User: The target is a GNAT superfamily N-acetyltransferase from Aureimonas pseudogalii.

Target sequence: MSPLVDKEASMNGTTTTLGHVDLSTAATSSETLEADGLLTSKLRIVRITTREGILRAIEIGREFHAESRYGYIPFSEAKFVRAYERLLTRPDTTLGVIVERKGEIVGVMGAEIGDYFLGTGCPIATNYFIYVSGKLRRTVLGGRIALKLMRLFIDWAKANGAHELNVHVTSGIHPAQTDKFMKRLGLQPYGGNYVIKFQS

Starting nanobody, numbered sequentially: QVQLQESGGGLVQAGGSLRLSCAASGSLDGFYSMTWYRQAPGKQREWVATMYTSGIPIYASSVEGRFTLSRDNAKNTVYLQMNSLKPEDTAVYYCNLVINNRNYWGQGTQVTVSS

Modelled complex:
């Protein structure tokens, strides 16, 4: 069985907004850490455990979709909700969170742990998406949120027995800065995506 | 081998506060997660909150804004501060620690919130 969603959904790229923020200098000193704490003190990371939680995430999911290279494709709320119902029915192998700041949803992350489709016994953590609102894209706060979401994904994967963690970066949003950010977290690039779009 | 001891439970009126503690008998170095669960009579065990190695906490929507996780590494203890308690929070609260691919559980501590 492939991941929670069809191949297209499991192949959805991870988008990080940290391409606009140079994280190589972030959190490198105690002053930076204190500033980070003050900057993020109003953030709430809330796990999606109800259908209402999925519905609350629709608009930030729409925002992510619109910015991705797939933005030319009409967004489907019904498919979004159906694809992420597994956050409710499989809480041991999925994780979905929203990030709230002052009542506004500013970030979202969804992920699962499952088998590689040709094998067993080697659980792999894979993201559905990791996204920070475009409103925060060129800000230190946006960078801090993305770092928190990636760290949470890594920690959750370890705690749930994942053998490895895969981040798919196929959205087309700032791939070079995304690559730098991922490498700083210790991820290694293993290939990429090549695309040809047929005229229609 | 790690042993967990929960404490801090008790009887409290609605709107009150309690602070639960989960003390580990050994170092928490290398832990992956520390989780609080709760189980009310006749109900399935419910996940409440988890703190991961990085110190990032996540909460169930039913407790978000009212409960806060924190950790004291020197004492190998995790705390669950419970504010604005409701009768629906009445349950036995269990601490779970994942370290080195193994799960450790405490014995549970009773929290009772009277209306």
């Amino acid at each position: 069985m492939s991941p929670l969603v069809d191949k297209e959904a499991s192949m959805n790229g991870t988008t990080t907004t940290l391409g606009h923020v140079d994280l190589s200098t972030a959190a490198t000193s105690s002053e930076t850490l204190e500033a980070d704490g003050l900057l993020t003190s109003k953030l709430r990371i809330v796990r999606i455990t109800t259908r209402e939680g999925i519905l609350r995430a629709i608009e930030i999911g729409r925002e992510f979709h619109a910015e991705s290279r797939y933005g030319y494709i009409p967004f489907s709320e019904a498919k979004f909700v159906r694809a992420y119902e597994r956050l409710l029915t499989r809480p041991d192998t999925t994780l979905g969170v929203i990030v709230e700041r002052k009542g506004e949803i500013v970030g979202v992350m969804g992920a699962e742990i499952g088998d590689y489709f040709l094998g067993t016994g080697c659980p792999i953590a894979t993201n559905y998406f990791i996204y920070v609102s475009g409103k925060l894209r060129r800000t230190v706060l946006g960078g801090r949120i993305a770092l928190k979401l990636m760290r949470l994904f890594i920690d959750w994967a370890k705690a749930n027995g994942a053998h490895e963690l895969n981040v798919h970066v196929t959205s087309g949003i700032h791939p070079a800065q995304t690559d730098k950010f991922m490498k700083r977290l210790g991820l290694q690039p293993y290939g990429g995506n090549y695309v040809i779009k047929f005229q229609s | 081998q790690v042993q967990l001891q929960e404490s801090g439970g008790g009887l409290v009126q609605a709107g009150g506060s309690l602070r639960l503690s989960c003390a580990a008998s050994g170092s928490l170095d290398g832990f992956y997660s520390m989780t609080w669960y709760r189980q009310a009579p006749g109900k399935q065990r419910e996940w409440v909150a988890t703190m991961y190695t990085s110190g990032i906490p996540i909460y169930a929507s039913s407790v978000e804004g009212r409960f806060t996780l924190s950790r004291d590494n020197a004492k190998n203890t995790v705390y669950l501060q419970m504010n604005s308690l409701k009768p629906e929070d009445t349950a036995v609260y269990y601490c779970n620690l994942v370290i080195n691919n193994r799960n450790y559980w405490g014995q549970g501590t009773q929290v009772t919130v009277s209306s």

Expert: All structures and outcomes here come from computation, and none from measurement.

User: Categorise the binder swaps Y52M+I58M: affinity-enhancing, affinity-reducing or affinity-neutral.

Expert: Affinity-reducing, by prediction. In the starting binder's CDR2, Y52 lies against the target's L152, D155, W156 and A159, and I58 against its I45 and L152. With two methionines, no reliable binding arrangement emerges. Flexible chains may fit less snugly than a ring and a branched side chain, though neither swap can be blamed alone.

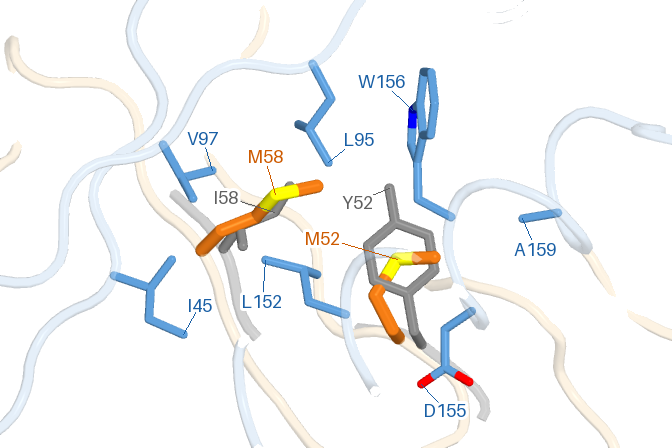
Y52M+I58M near target I45, L152, D155 and W156, with old side chains gray, new ones orange and target residues blue. Each close-up shows one of several predicted models, with close polar atoms joined by dashes; the text goes by what most predictions agree on, which may be fewer bonds.

User: Is F31T+I58V worth synthesizing if my goal is tighter binding?

Expert: Likely yes: the predicted gain is large, and this candidate becomes the running best. V58 keeps isoleucine's contacts with target I45 and L152 and adds R47, so the shorter side chain may seat better. In CDR1, neither F31 nor T31 makes a consistent contact. Binder Y32 leaves target K158 and A159, and Y52 also leaves A159. The credit cannot be divided between the swaps.

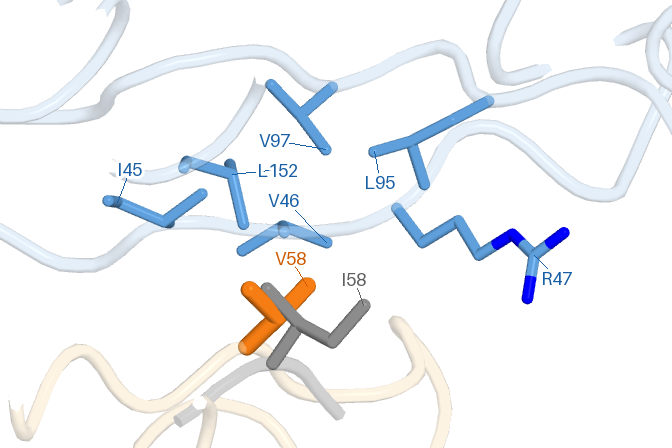
I58V with target I45, R47 and L152.

User: Is the binder improved by Y52H+S54I?

Expert: It appears not; predicted binding worsens sharply, and the binder's placement becomes uncertain. S54 hydrogen-bonds to target D155 through both backbone and side chain. Isoleucine lacks the hydroxyl, while histidine offers target L152 and W156 a smaller, more polar ring. Either could matter.

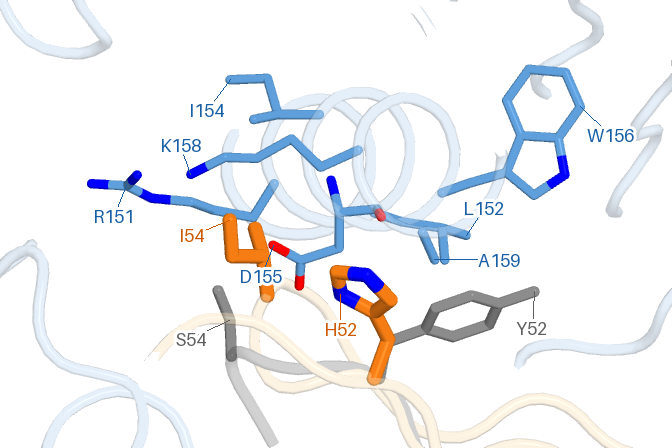
Y52H+S54I laid onto the earlier pose, near target L152, D155 and W156.

User: For T53V+I56V, which way does binding move?

Expert: Steeply downward in the prediction, with no dependable pose. Binder T53 only grazes target D155, whereas I56 nestles against K148, R151 and L152. Shortening it may weaken packing on the leucine and the hydrocarbon stems of the basic residues, but the lost T53 hydroxyl could also contribute.

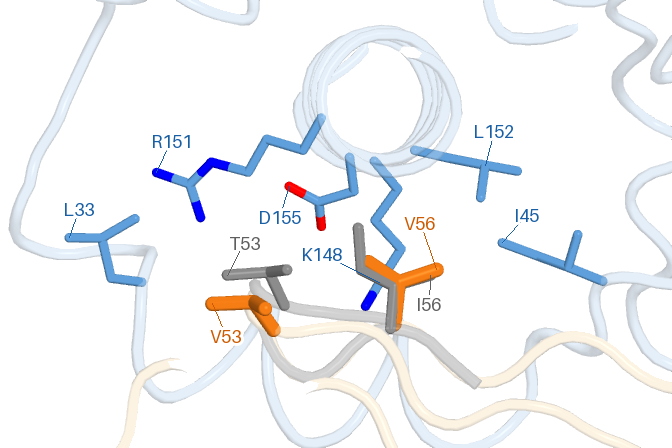
T53V+I56V near target K148, R151, L152 and D155.

User: Would Y52L bind better or worse than the running best?

Expert: Much worse, as modelled. The binder docks differently, with L52 meeting the target's I58 and E77 instead of L152, D155 and W156. This lone swap suggests that being hydrophobic is not enough, and that tyrosine's flat ring or hydroxyl helps hold the original arrangement.

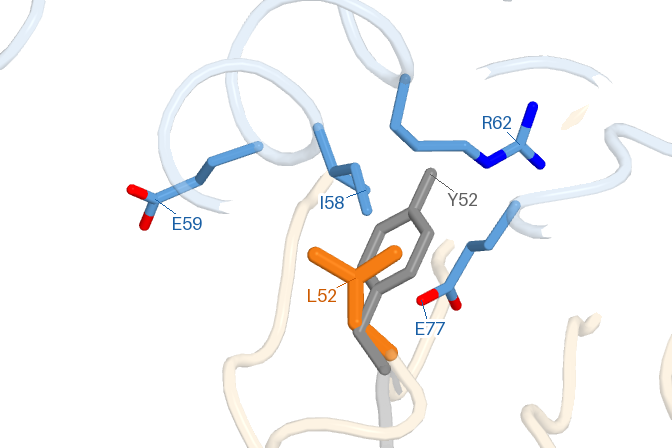
Y52L with the old binder laid onto the new pose, near target I58 and E77.

User: How would you categorise S33A+N101G?

Expert: As strongly affinity-enhancing in the prediction, so both swaps join the running best. Binder position 33 just brushes target A159 before and after. In CDR3, N101's hydrogen bond to the backbone of target G161 gives way to a backbone-to-backbone bond between G101 and A159. Glycine may let the loop approach the helix end more closely, although its effect is not separated from S33A.

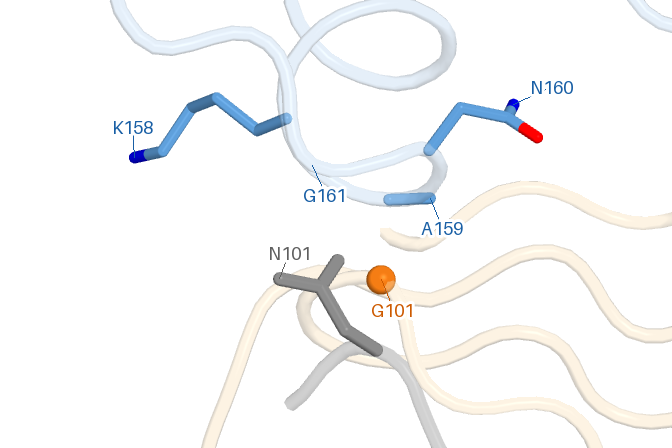
N101G beside target A159, N160 and G161.

User: Is N103H worth making for tighter binding?

Expert: Probably, since predicted binding improves, and H103 is carried forward. Neither asparagine nor histidine at this CDR3 position touches the target consistently, so the contacts do not explain the gain.

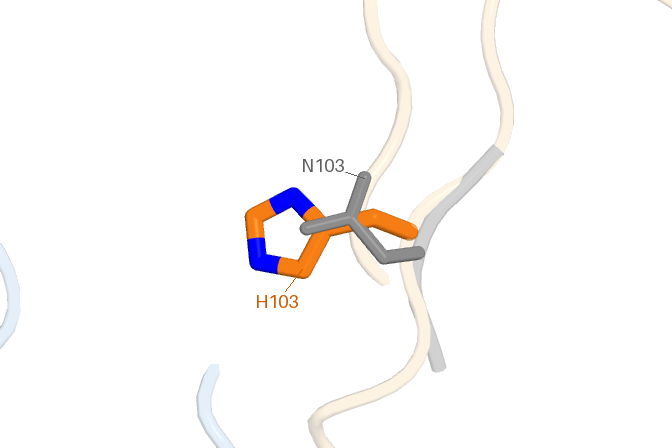
N103H, with no target residue close enough to draw.

User: Does P57E improve the binder?

Expert: It appears not; predicted binding is about the same, so P57 stays. Both side chains in this CDR2 position merely skim target I45, which may explain the tolerance. Binder Y59 and F67 lose their contacts with target R44, at no evident net cost.

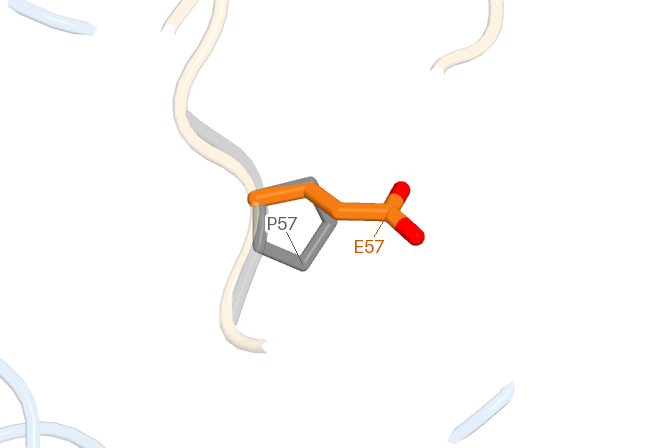
P57E, with no target residue close enough to draw.

User: Indicate the direction of any change in binding with G101L.

Expert: Downward: computed binding deteriorates. Leucine rests against target G161, but the backbone bond to A159 is gone. Binder T31, which in the running best now touches target D155, K158 and A159, loses those contacts, while Y32 and Y52 reach A159. The added bulk seems to shift how the loops sit.

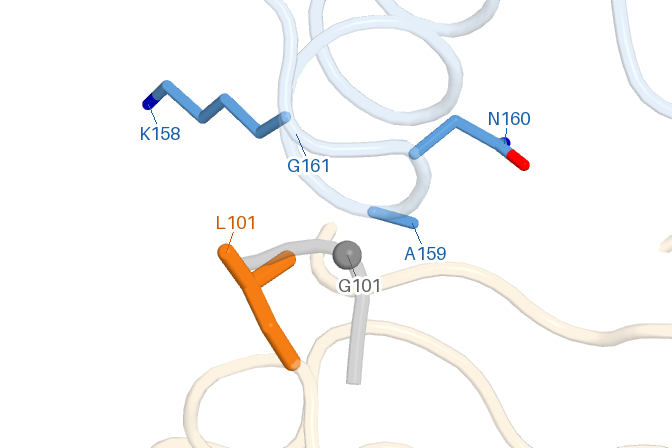
G101L beside target K158, A159 and G161.

User: Would S54D+P57N bind better or worse than the running best?

Expert: Far worse, by prediction, and no convincing complex forms. Aspartate replaces a hydrogen-bond donor with a negative charge beside target D155, so repulsion is plausible. P57 has little contact and tolerates glutamate, which points toward S54D without ruling out P57N.

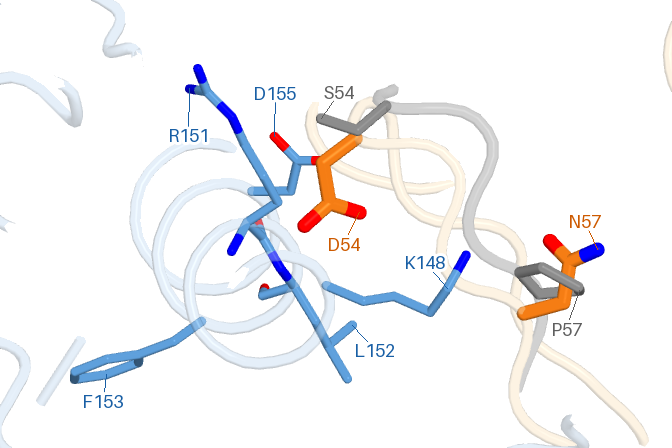
S54D+P57N laid onto the earlier pose, near target R151, L152 and D155.

User: Which affinity category fits I56V+G101Q?

Expert: Affinity-reducing, with a large predicted drop. V56 keeps target L152 but no longer reaches K148 or R151. Q101 lies against target G161 and gives up the backbone bond to A159. Binder N100 loses its own backbone bond to A159, and T31 leaves D155 and A159. Both swaps may contribute.

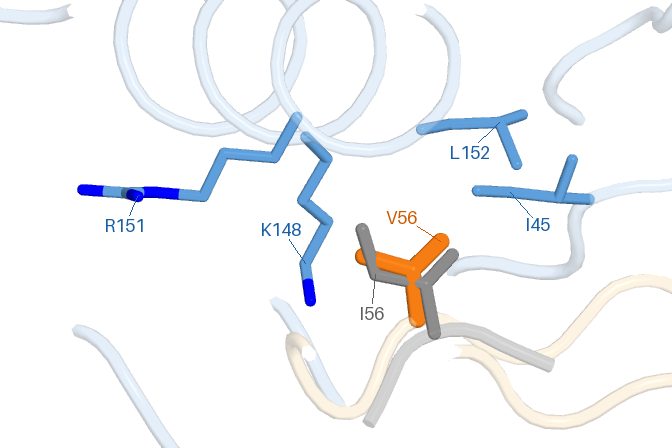
I56V with target K148, R151 and L152.

User: Should I synthesize Y52W for tighter binding?

Expert: No, it is expected to bind worse. Tryptophan touches the same target residues as tyrosine, L152, D155 and W156, so the contacts alone give no reason. The larger ring may fit less well, or the hydroxyl may be missed.

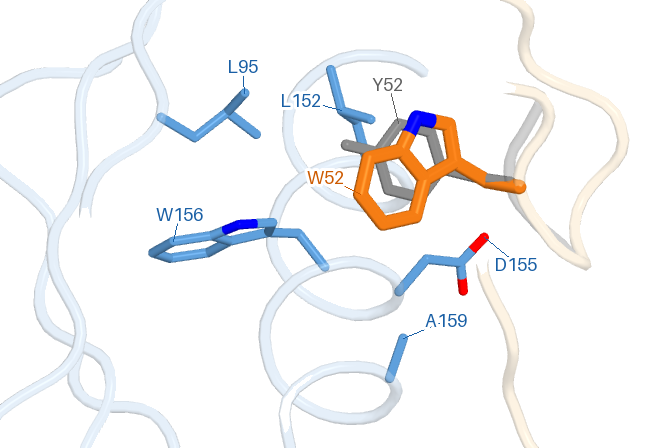
Y52W with target L152, D155 and W156.

User: Is the binder improved by P57A+G101S?

Expert: It appears not; modelled binding worsens. A57 grazes target I45 as proline does. S101 keeps the backbone bond to target A159 and adds hydrogen bonds to the backbones of N160 and G161. The contacts do not account for the decline, and extra hydrogen bonds evidently do not guarantee a better candidate.

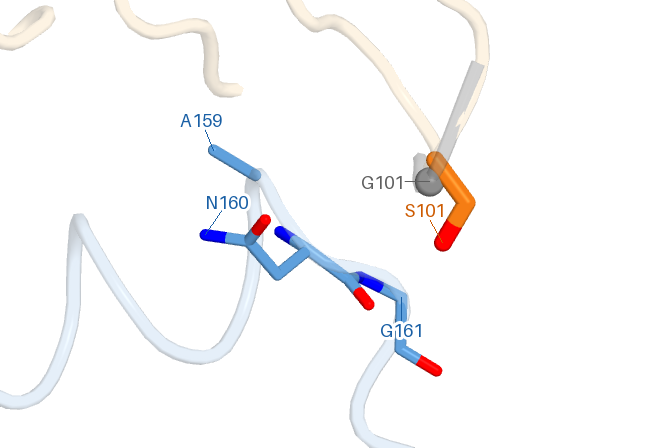
G101S beside target A159, N160 and G161.

User: In which direction does Y52K+Y59D move binding?

Expert: Far downward, according to the prediction, with no trustworthy placement. Lysine puts a charge where the ring meets target L152 and W156, even if D155 is nearby. Binder Y59 leans on target R44 and pairs its backbone with strand residues I45 and R47. Aspartate could in principle keep those backbone bonds, but lacks the ring. Either loss may be responsible.

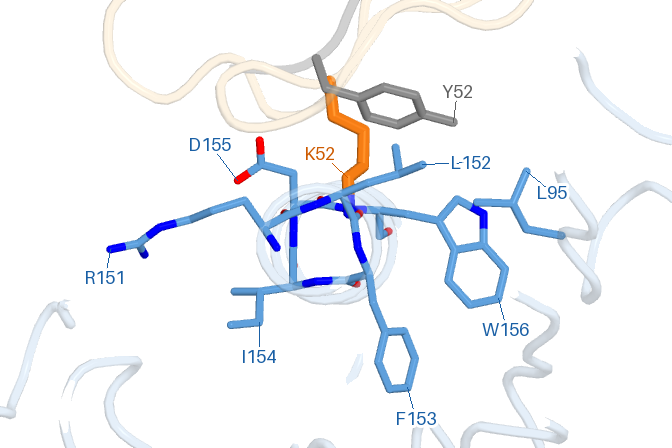
Y52K laid onto the earlier pose, near target L152, D155 and W156.

User: Would I56W bind better or worse than the running best?

Expert: It is predicted to be much worse. Tryptophan keeps target K148 but trades R151 and L152 for L43 and I45. It is probably too bulky for isoleucine's place against the helix.

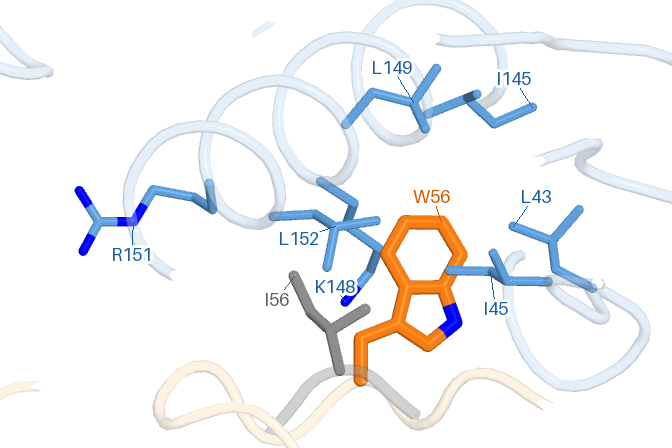
I56W with target L43, I45, K148, R151 and L152.

User: Categorise I56E+G101Y.

Expert: Strongly affinity-reducing in the model, with the pose unresolved. Glutamate might seem to suit target K148 and R151, but it replaces I56's nonpolar contact with them and with L152. Tyrosine adds bulk where G101 bonds to the backbone of target A159. Their separate effects are unknown.

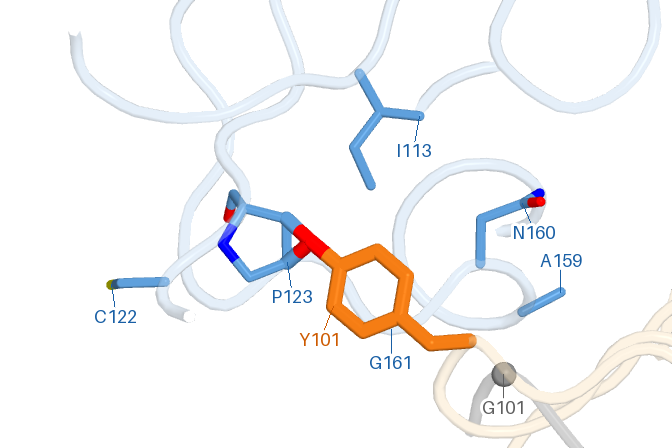
G101Y near target A159, N160 and G161.

User: Which design is best overall?

Expert: The one carrying F31T+S33A+I58V+N101G+N103H. It has a confidently modelled interface and is predicted to bind far better than the start.

Final sequence: QVQLQESGGGLVQAGGSLRLSCAASGSLDGTYAMTWYRQAPGKQREWVATMYTSGIPVYASSVEGRFTLSRDNAKNTVYLQMNSLKPEDTAVYYCNLVINGRHYWGQGTQVTVSS

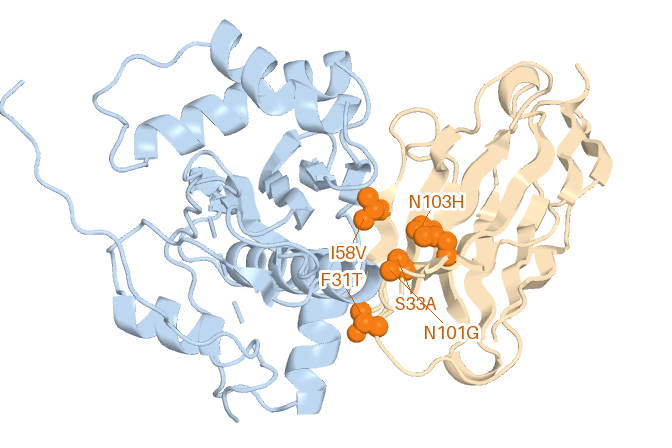
The final complex, with the target pale blue, the binder pale orange and side chains that differ from the start as orange spheres.

User: What does this target want from a binder?

Expert: The predictions favor a closely fitted CDR2. Against the target helix, that means tyrosine at binder position 52 for L152, D155 and W156, serine at 54 to hydrogen-bond with D155, and isoleucine at 56 for K148, R151 and L152. Along the target strand, they favor V58 against I45 and R47, with Y59 pairing backbone to backbone and framework W47 resting on R47.

Near the helix end, the favored design has a compact T31 against target D155, K158 and A159, and N100 and G101 bonding to the A159 backbone. A33 and H103 also belong to it, without a clear role in the contacts.

The predictions argue against leucine or tryptophan at binder position 52, tryptophan at 56 and leucine at 101. With less certainty, because the swaps come in pairs, they also discourage other replacements at these positions, losing S54's hydroxyl or Y59's ring, and placing an acidic side chain beside target D155.